A binder for this site on a carrier domain-containing protein from Nocardia faces two kinds of chemistry at once. Exposed isoleucine, leucine and phenylalanine side chains sit among aspartates, glutamates and the occasional arginine, so covering the greasy surface also means approaching charged groups that would otherwise be surrounded by water.

The target sequence: MYTDPRRNAVGSMLSSEELSDIVRSAVALALAVEPDEVTSDKLLIPELGAESIDFLDITFRLEQFLPISVPRDDLNEQAEDVFGAGAAVDTLRRLTPLGAYLVRERLLGVDLSKVEPGMRVEDVAALWTVRTWSGLCQRLLDTIPEKCQVCGGGRTFVRNADGEFHAECDSCATELTAVPGDELNQQWFEEIRELDEVARLVEQSRAQAAEAEAATAQASAPAPASAVAE

The starting design, an 89-residue minibinder: MTEEERRKTALLLELIDEIKAEYERNKDTMNREELYDFLFDSIDRMRRLMRILGFSNDAVMEQLMKFIVEAKEEGMAIIKARNEAEGRN

Predicted starting complex, target first:
Amino acid sequence: MYTDPRRNAVGSMLSSEELSDIVRSAVALALAVEPDEVTSDKLLIPELGAESIDFLDITFRLEQFLPISVPRDDLNEQAEDVFGAGAAVDTLRRLTPLGAYLVRERLLGVDLSKVEPGMRVEDVAALWTVRTWSGLCQRLLDTIPEKCQVCGGGRTFVRNADGEFHAECDSCATELTAVPGDELNQQWFEEIRELDEVARLVEQSRAQAAEAEAATAQASAPAPASAVAE
Amino acid sequence: MTEEERRKTALLLELIDEIKAEYERNKDTMNREELYDFLFDSIDRMRRLMRILGFSNDAVMEQLMKFIVEAKEEGMAIIKARNEAEGRN
């Protein structure tokens, strides 16, 4: 009797421990650090020495092992497609009230006490922990359909000989796919835009931009007589 | 895939070959900052070429990222070995 050594069914879900192990391994390999240094609460940038290229490296490794597509666009800059230019990030590249709300509601495992309006958007990456990556991966995995559209069978995760996970129907083996991360964020923005709190934050951010423009225009206005001199 | 798309794909692949050749020429002399700047710039060069051509190709970007990850790993190993050799004095 032959079994296919290249495939090993795992179950309908990856356990949080399995996912954590995949994420920690990707981080450890990308940063060339020992796996035992990569604990859930570790900050990637200030504690593990990650730089921008390392975030891309981690993303690539995670996508090799998990059937997901990690968001490519910055959350707050992507929000402009739904809420308008400057709604989440101002002209000084700082979080608006809406921008801070989006970070607080969307990012997992970050120190929320540091997320305030006025925070520079670049500094949000410094809040990312190993747990933040695990939460992102779990959010994406959760979008994989539990029921097969072709035959109604259940979802199963299968691990190939290279250790890469795929999701498929347990009956017909049709591949089941996650929502791509950028698309999932877009869907989330469309959902939350109906909330009264978000509507108030958009209005607050718009009002602050209008006040800043008015203040700048007033400060920059020439004195009546001096405008003619040159 | 159309003939125009095939031609544009060939141009993107030529850029990958140029990036790989540049890495090979410099990998033994770059420090960490130079290596990281080179790798990040290489991604930006590909993105700019895709914008100029009005054409993107996910398979080509995946091929580039595979090289970037491998070059980062190899380049850092070379730097580590060089630093250890210098530290023996």

All the structures and binding outcomes here are computational estimates, and none has been measured.

In the starting model, the binder meets the target with its second and third helices. From helix 2, Arg32 pairs with target Glu51, while Tyr36 and Leu39 rest against target Ile53. From helix 3, Met65, Lys66 and Val69 gather around target Phe60, and Lys72 reaches target Asp54 and Asp57. Each trial edits the best design so far, the incumbent, and is judged against it.

Trial 1 puts glutamine in place of Glu62, on binder helix 3, and the score is essentially unchanged. Both side chains only graze target Phe60, so removing the charge gains no new contact there. Elsewhere, binder Tyr36 loses a hydrogen bond to target Asp54. The starting design remains the incumbent.

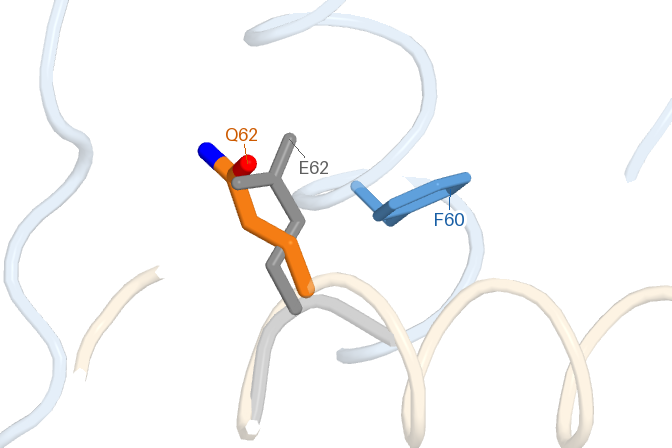
Glutamine in place of binder Glu62 beside target Phe60, with the old side chain in gray, the new one in orange and the target in blue. Here and below, any dashes link polar atoms that lie close in one sampled model; only those that persist from model to model count as bonds in the text.

With tyrosine in place of Ile43 on helix 2, trial 2 is superior by the score. The isoleucine only brushes target Ile53 and Leu56, whereas the tyrosine lies against target Leu56 and Arg72 and hydrogen-bonds to that arginine's backbone. A long aromatic side chain with a polar tip seems to span a gap that isoleucine cannot. Binder Arg47 also gains a salt bridge to target Glu77, although Tyr36 again loses its hydrogen bond. Tyr43 is carried forward.

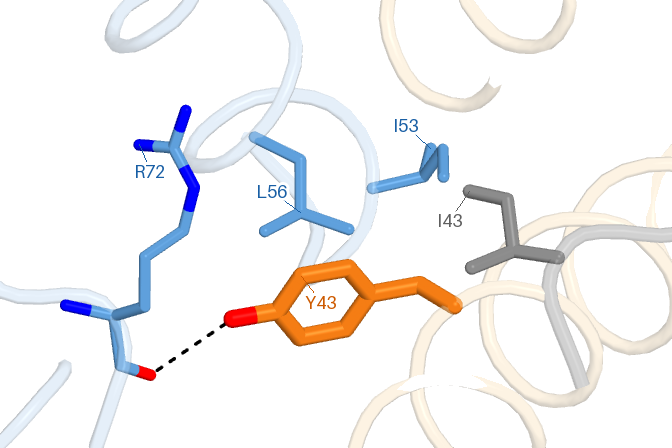
Tyrosine in place of binder Ile43, with target Ile53, Leu56 and Arg72.

Trial 3 puts lysine in place of Glu62, and the predicted effect is positive. The lysine's own contacts do not explain this: it exchanges glancing contact with target Phe60 and Gln64 for a position near the like-charged target Arg72. The benefit may come through its neighbors, since binder Asp58 now forms a salt bridge with that arginine and binder Met65 meets target Thr59, though some packing is lost elsewhere. Lys62 joins the incumbent.

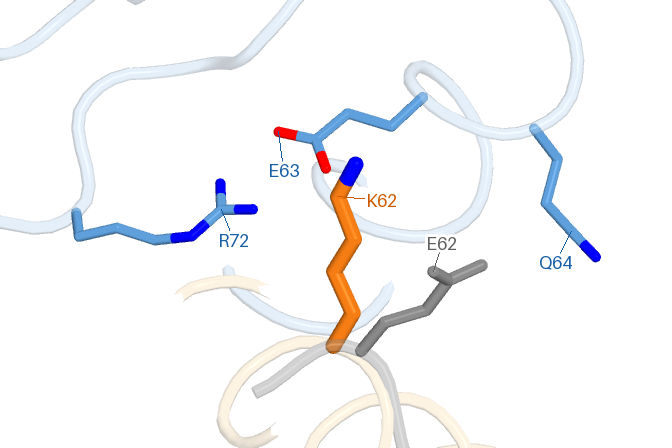
Lysine in place of binder Glu62, with target Glu63, Gln64 and Arg72.

Trial 4 combines lysine in place of Arg32 with arginine in place of Tyr36, both on helix 2, and comes out about level with the incumbent. Position 32 gives up its salt bridge to target Glu51, but the new Arg36 makes one while still lying against target Glu51 and Ile53. One edit may be compensating for the other. Neither is kept.

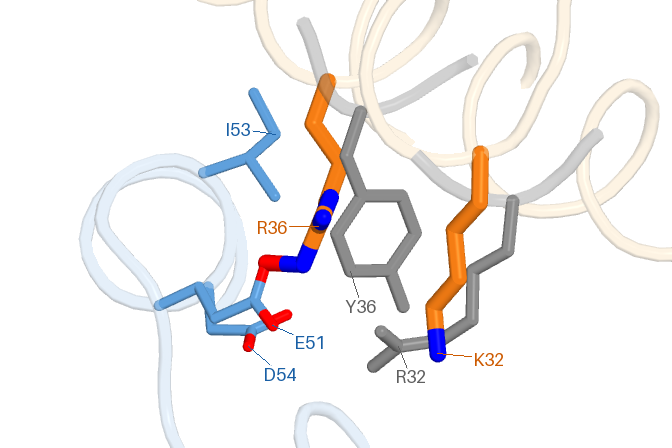
Arginine in place of binder Tyr36 and lysine in place of binder Arg32, with target Glu51, Ile53 and Asp54.

In trial 5, alanine in place of Lys72 on helix 3 is far inferior by the score. The lysine forms salt bridges with target Asp54 and Asp57 and a hydrogen bond to the backbone of target Ala30. Alanine, short and uncharged, holds no lasting contact, probably leaving those aspartates near the interface without a countercharge. Salt bridges from binder Arg47 and Arg51 also disappear, as does the contact of binder Val69 with target Phe60. Lys72 stays.

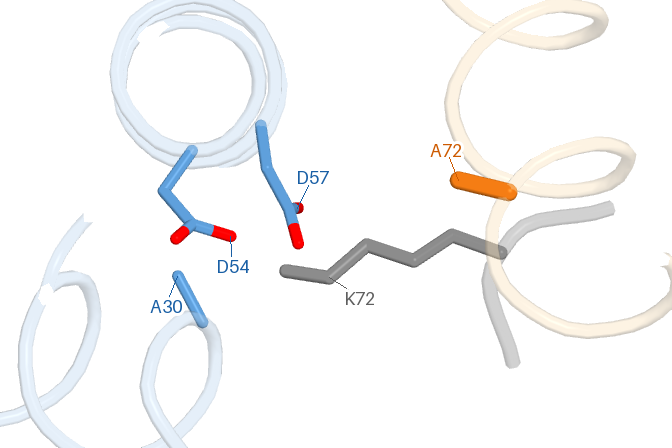
Alanine in place of binder Lys72, with target Ala30, Asp54 and Asp57.

Trial 6 tries arginine in place of Lys72, and the predicted effect is neutral. The arginine drops the backbone hydrogen bond and leans on target Ile53, but keeps the salt bridges to both aspartates. Read alongside the alanine result, this suggests that the position chiefly needs a positive charge on a long side chain. The incumbent keeps its lysine.

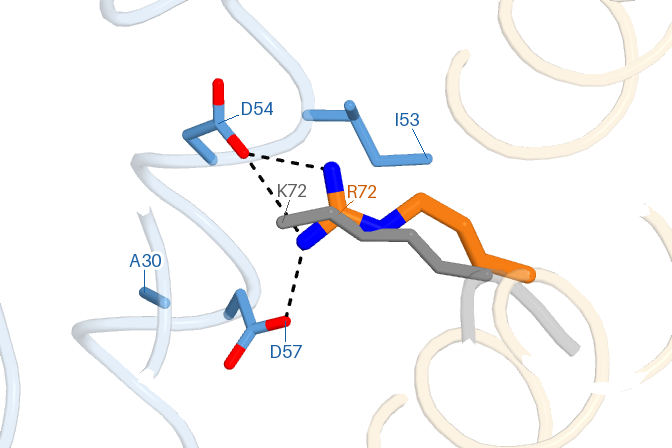
Arginine in place of binder Lys72, with target Ala30, Ile53, Asp54 and Asp57.

Lysine in place of Arg51, on helix 2, leaves the score about where it was in trial 7. The arginine pairs with target Asp81, and the lysine pairs with target Glu77 instead. This acidic stretch apparently offers a flexible, positive side chain a choice of comparable partners. The edit is not adopted.

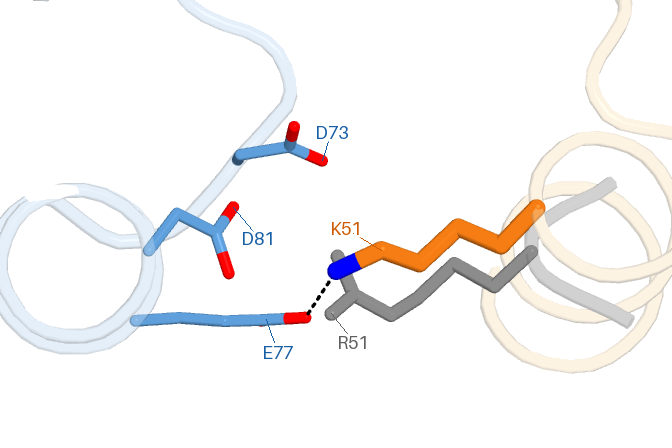
Lysine in place of binder Arg51, with target Asp73, Glu77 and Asp81.

Trial 8 brings tyrosine in place of Arg32 and alanine in place of Val69, and their predicted effect is negative. The tyrosine replaces a salt bridge to target Glu51 with packing and hydrogen bonds involving target Glu51 and Ile53. On helix 3, the alanine loses valine's contact with target Asp57 and Phe60 and only skims target Arg61. The binder also sits differently on the target, so the loss cannot be assigned to either edit alone. Both are dropped.

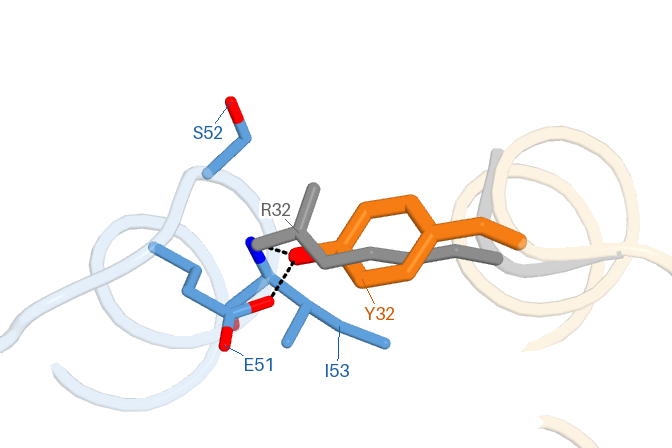
Tyrosine in place of binder Arg32, with target Glu51, Ser52 and Ile53 and the old binder laid onto the new pose.

Trial 9 places isoleucine in place of Leu39 on helix 2, and the predicted effect is strongly negative. Both isomers touch target Ile53, so that contact alone does not explain the size of the loss. Around it, binder Phe40 and Ile68 lose their packing against Ile53 while binder Lys72 gains it. Isoleucine branches closer to the backbone and favors helices less than leucine does, which may disturb the fit of this cluster. Leu39 is retained.

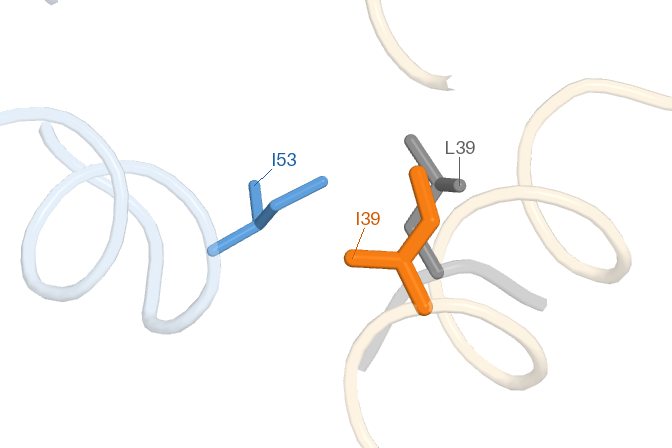
Isoleucine in place of binder Leu39, with target Ile53.

Serine in place of Met65, on helix 3, makes trial 10 inferior by the score. Methionine covers target Thr59 and Phe60, while serine reaches only Phe60. Binder Tyr43 and Ile68 now meet that ring too, but Tyr43 loses its backbone hydrogen bond, and binder Lys66 and Val69 each lose some packing. A small polar residue probably fills this hydrophobic space poorly. The incumbent stands.

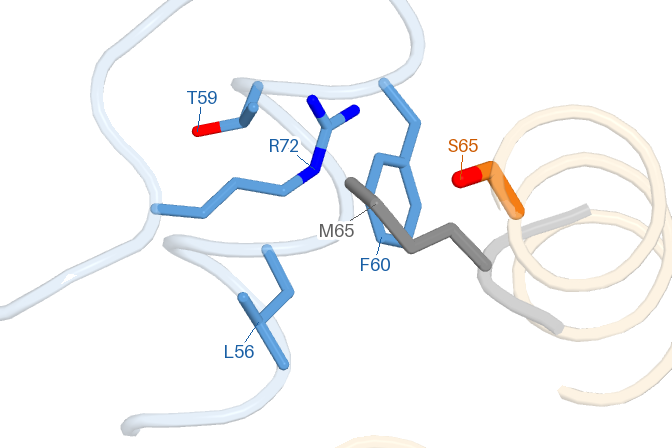
Serine in place of binder Met65, with target Leu56, Thr59, Phe60 and Arg72.

Trial 11 tests arginine in place of Tyr36 by itself, with no appreciable change in the score. The arginine rests on target Glu51 and Ile53 as tyrosine does, although binder Phe40 slips off Ile53. Its long carbon stem seems an adequate substitute for the ring. Tyr36 remains.

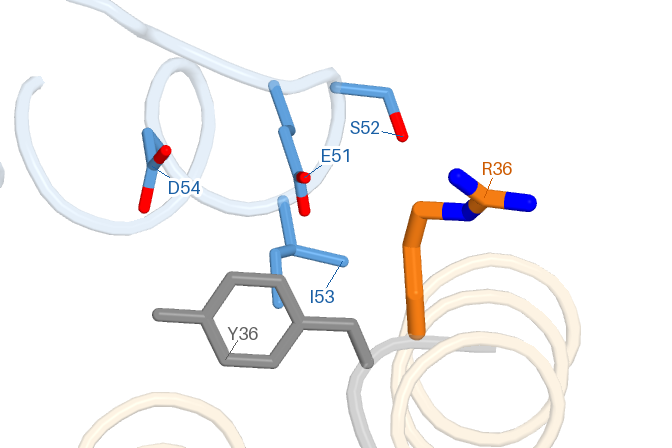
Arginine in place of binder Tyr36, with target Glu51, Ser52, Ile53 and Asp54.

For glycine in place of Phe40, on helix 2, trial 12 predicts a neutral effect. The phenylalanine lies across target Ser52, Ile53 and Leu56, and glycine hardly reaches even Ile53. A new salt bridge between binder Lys62 and target Glu63 may offset this and other lost contacts, or the ring may contribute less than its size suggests. The edit is set aside.

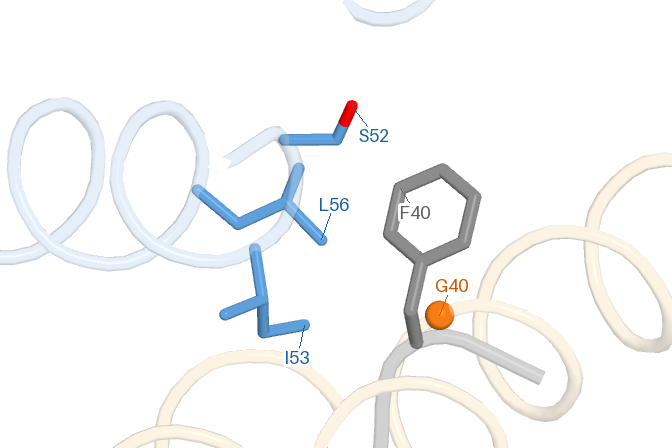
Glycine in place of binder Phe40, with target Ser52, Ile53 and Leu56.

Trial 13, lysine in place of Arg47 on helix 2, roughly ties with the incumbent. Lysine preserves the salt bridges to target Asp73 and Glu77 and adds a hydrogen bond to the backbone of target Arg72. As at binder position 51, either positive side chain appears to serve. Arg47 stays.

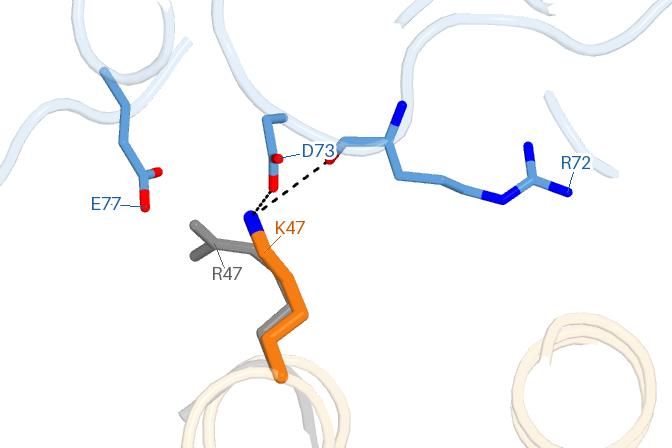
Lysine in place of binder Arg47, with target Arg72, Asp73 and Glu77.

Trial 14 pairs proline in place of Leu39 with phenylalanine in place of Arg51, and the result is far inferior by the score. No reliable arrangement of the complex emerges, so the new contacts are unknown. Proline could distort helix 2 where leucine meets target Ile53, and phenylalanine cannot replace the salt bridge to target Asp81, but their contributions cannot be separated. Neither edit is kept.

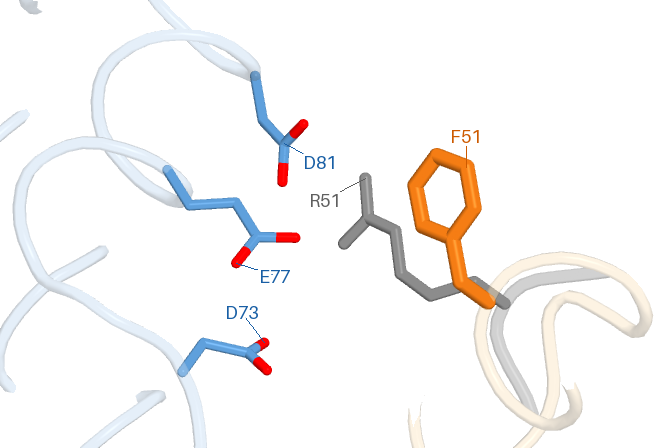
Phenylalanine in place of binder Arg51, with target Asp73, Glu77 and Asp81 and the variant laid onto the earlier design's pose.

In trial 15, valine in place of Phe40 comes with leucine in place of Met65, and the pair is superior by the score. Valine keeps contact with target Ser52 and Ile53 but releases Leu56. Leucine picks up target Leu56 and holds Phe60, leaving Thr59. Nearby, binder Asp58 hydrogen-bonds to target Ser69, binder Met61 meets target Arg72, and binder Lys62 pairs with target Glu63. The two new side chains may share the hydrophobic surface more comfortably, though neither is tested alone. Both are carried forward.

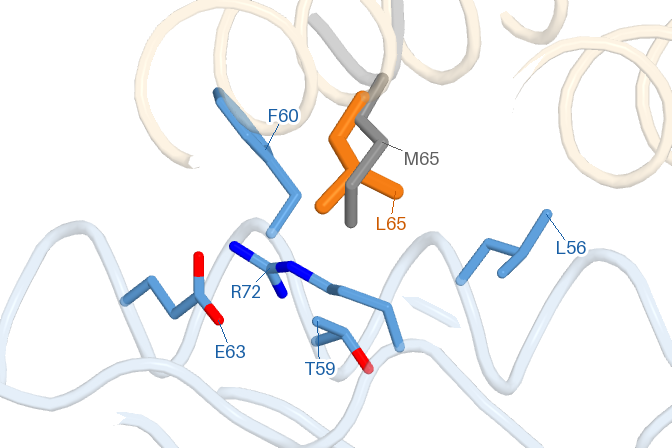
Leucine in place of binder Met65, with target Leu56, Thr59, Phe60, Glu63 and Arg72.

The best design overall thus carries Val40, Tyr43, Lys62 and Leu65. It is far superior to the start by the score, and its interface is predicted with confidence.

Its sequence: MTEEERRKTALLLELIDEIKAEYERNKDTMNREELYDFLVDSYDRMRRLMRILGFSNDAVMKQLLKFIVEAKEEGMAIIKARNEAEGRN

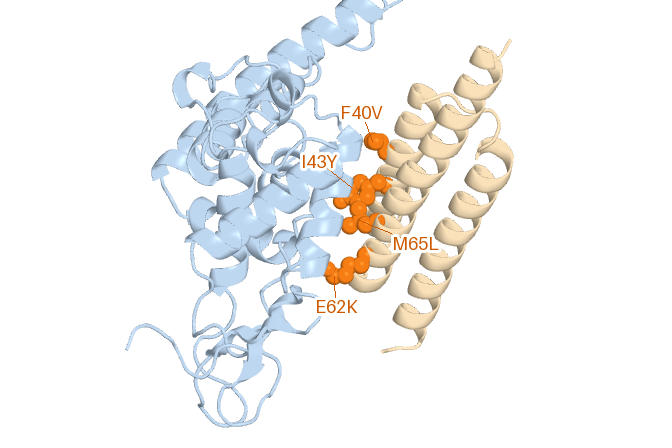
The whole final complex, with the target in pale blue, the binder in pale orange and the side chains that differ from the start as orange spheres.

The predictions favor a well-fitted nonpolar center over target Ile53, Leu56 and Phe60. On the binder, that means leucine at 39, a substantial hydrophobic residue at 65 (best as leucine together with Val40), support from Ile68 and Val69, and a tyrosine at 43 that reaches the backbone of target Arg72. Binder positions 36 and 40 tolerate quite different side chains.

Around that center, they favor long, positive side chains facing the target's acids. The clearest case is binder position 72, opposite target Asp54 and Asp57. Lysine or arginine serves there and at binder positions 47 and 51, while lysine is preferred to glutamate at 62. The changes to avoid are cutting back the charged side chain at 72, placing a small polar residue at 65, and disturbing Leu39, even with its isomer isoleucine.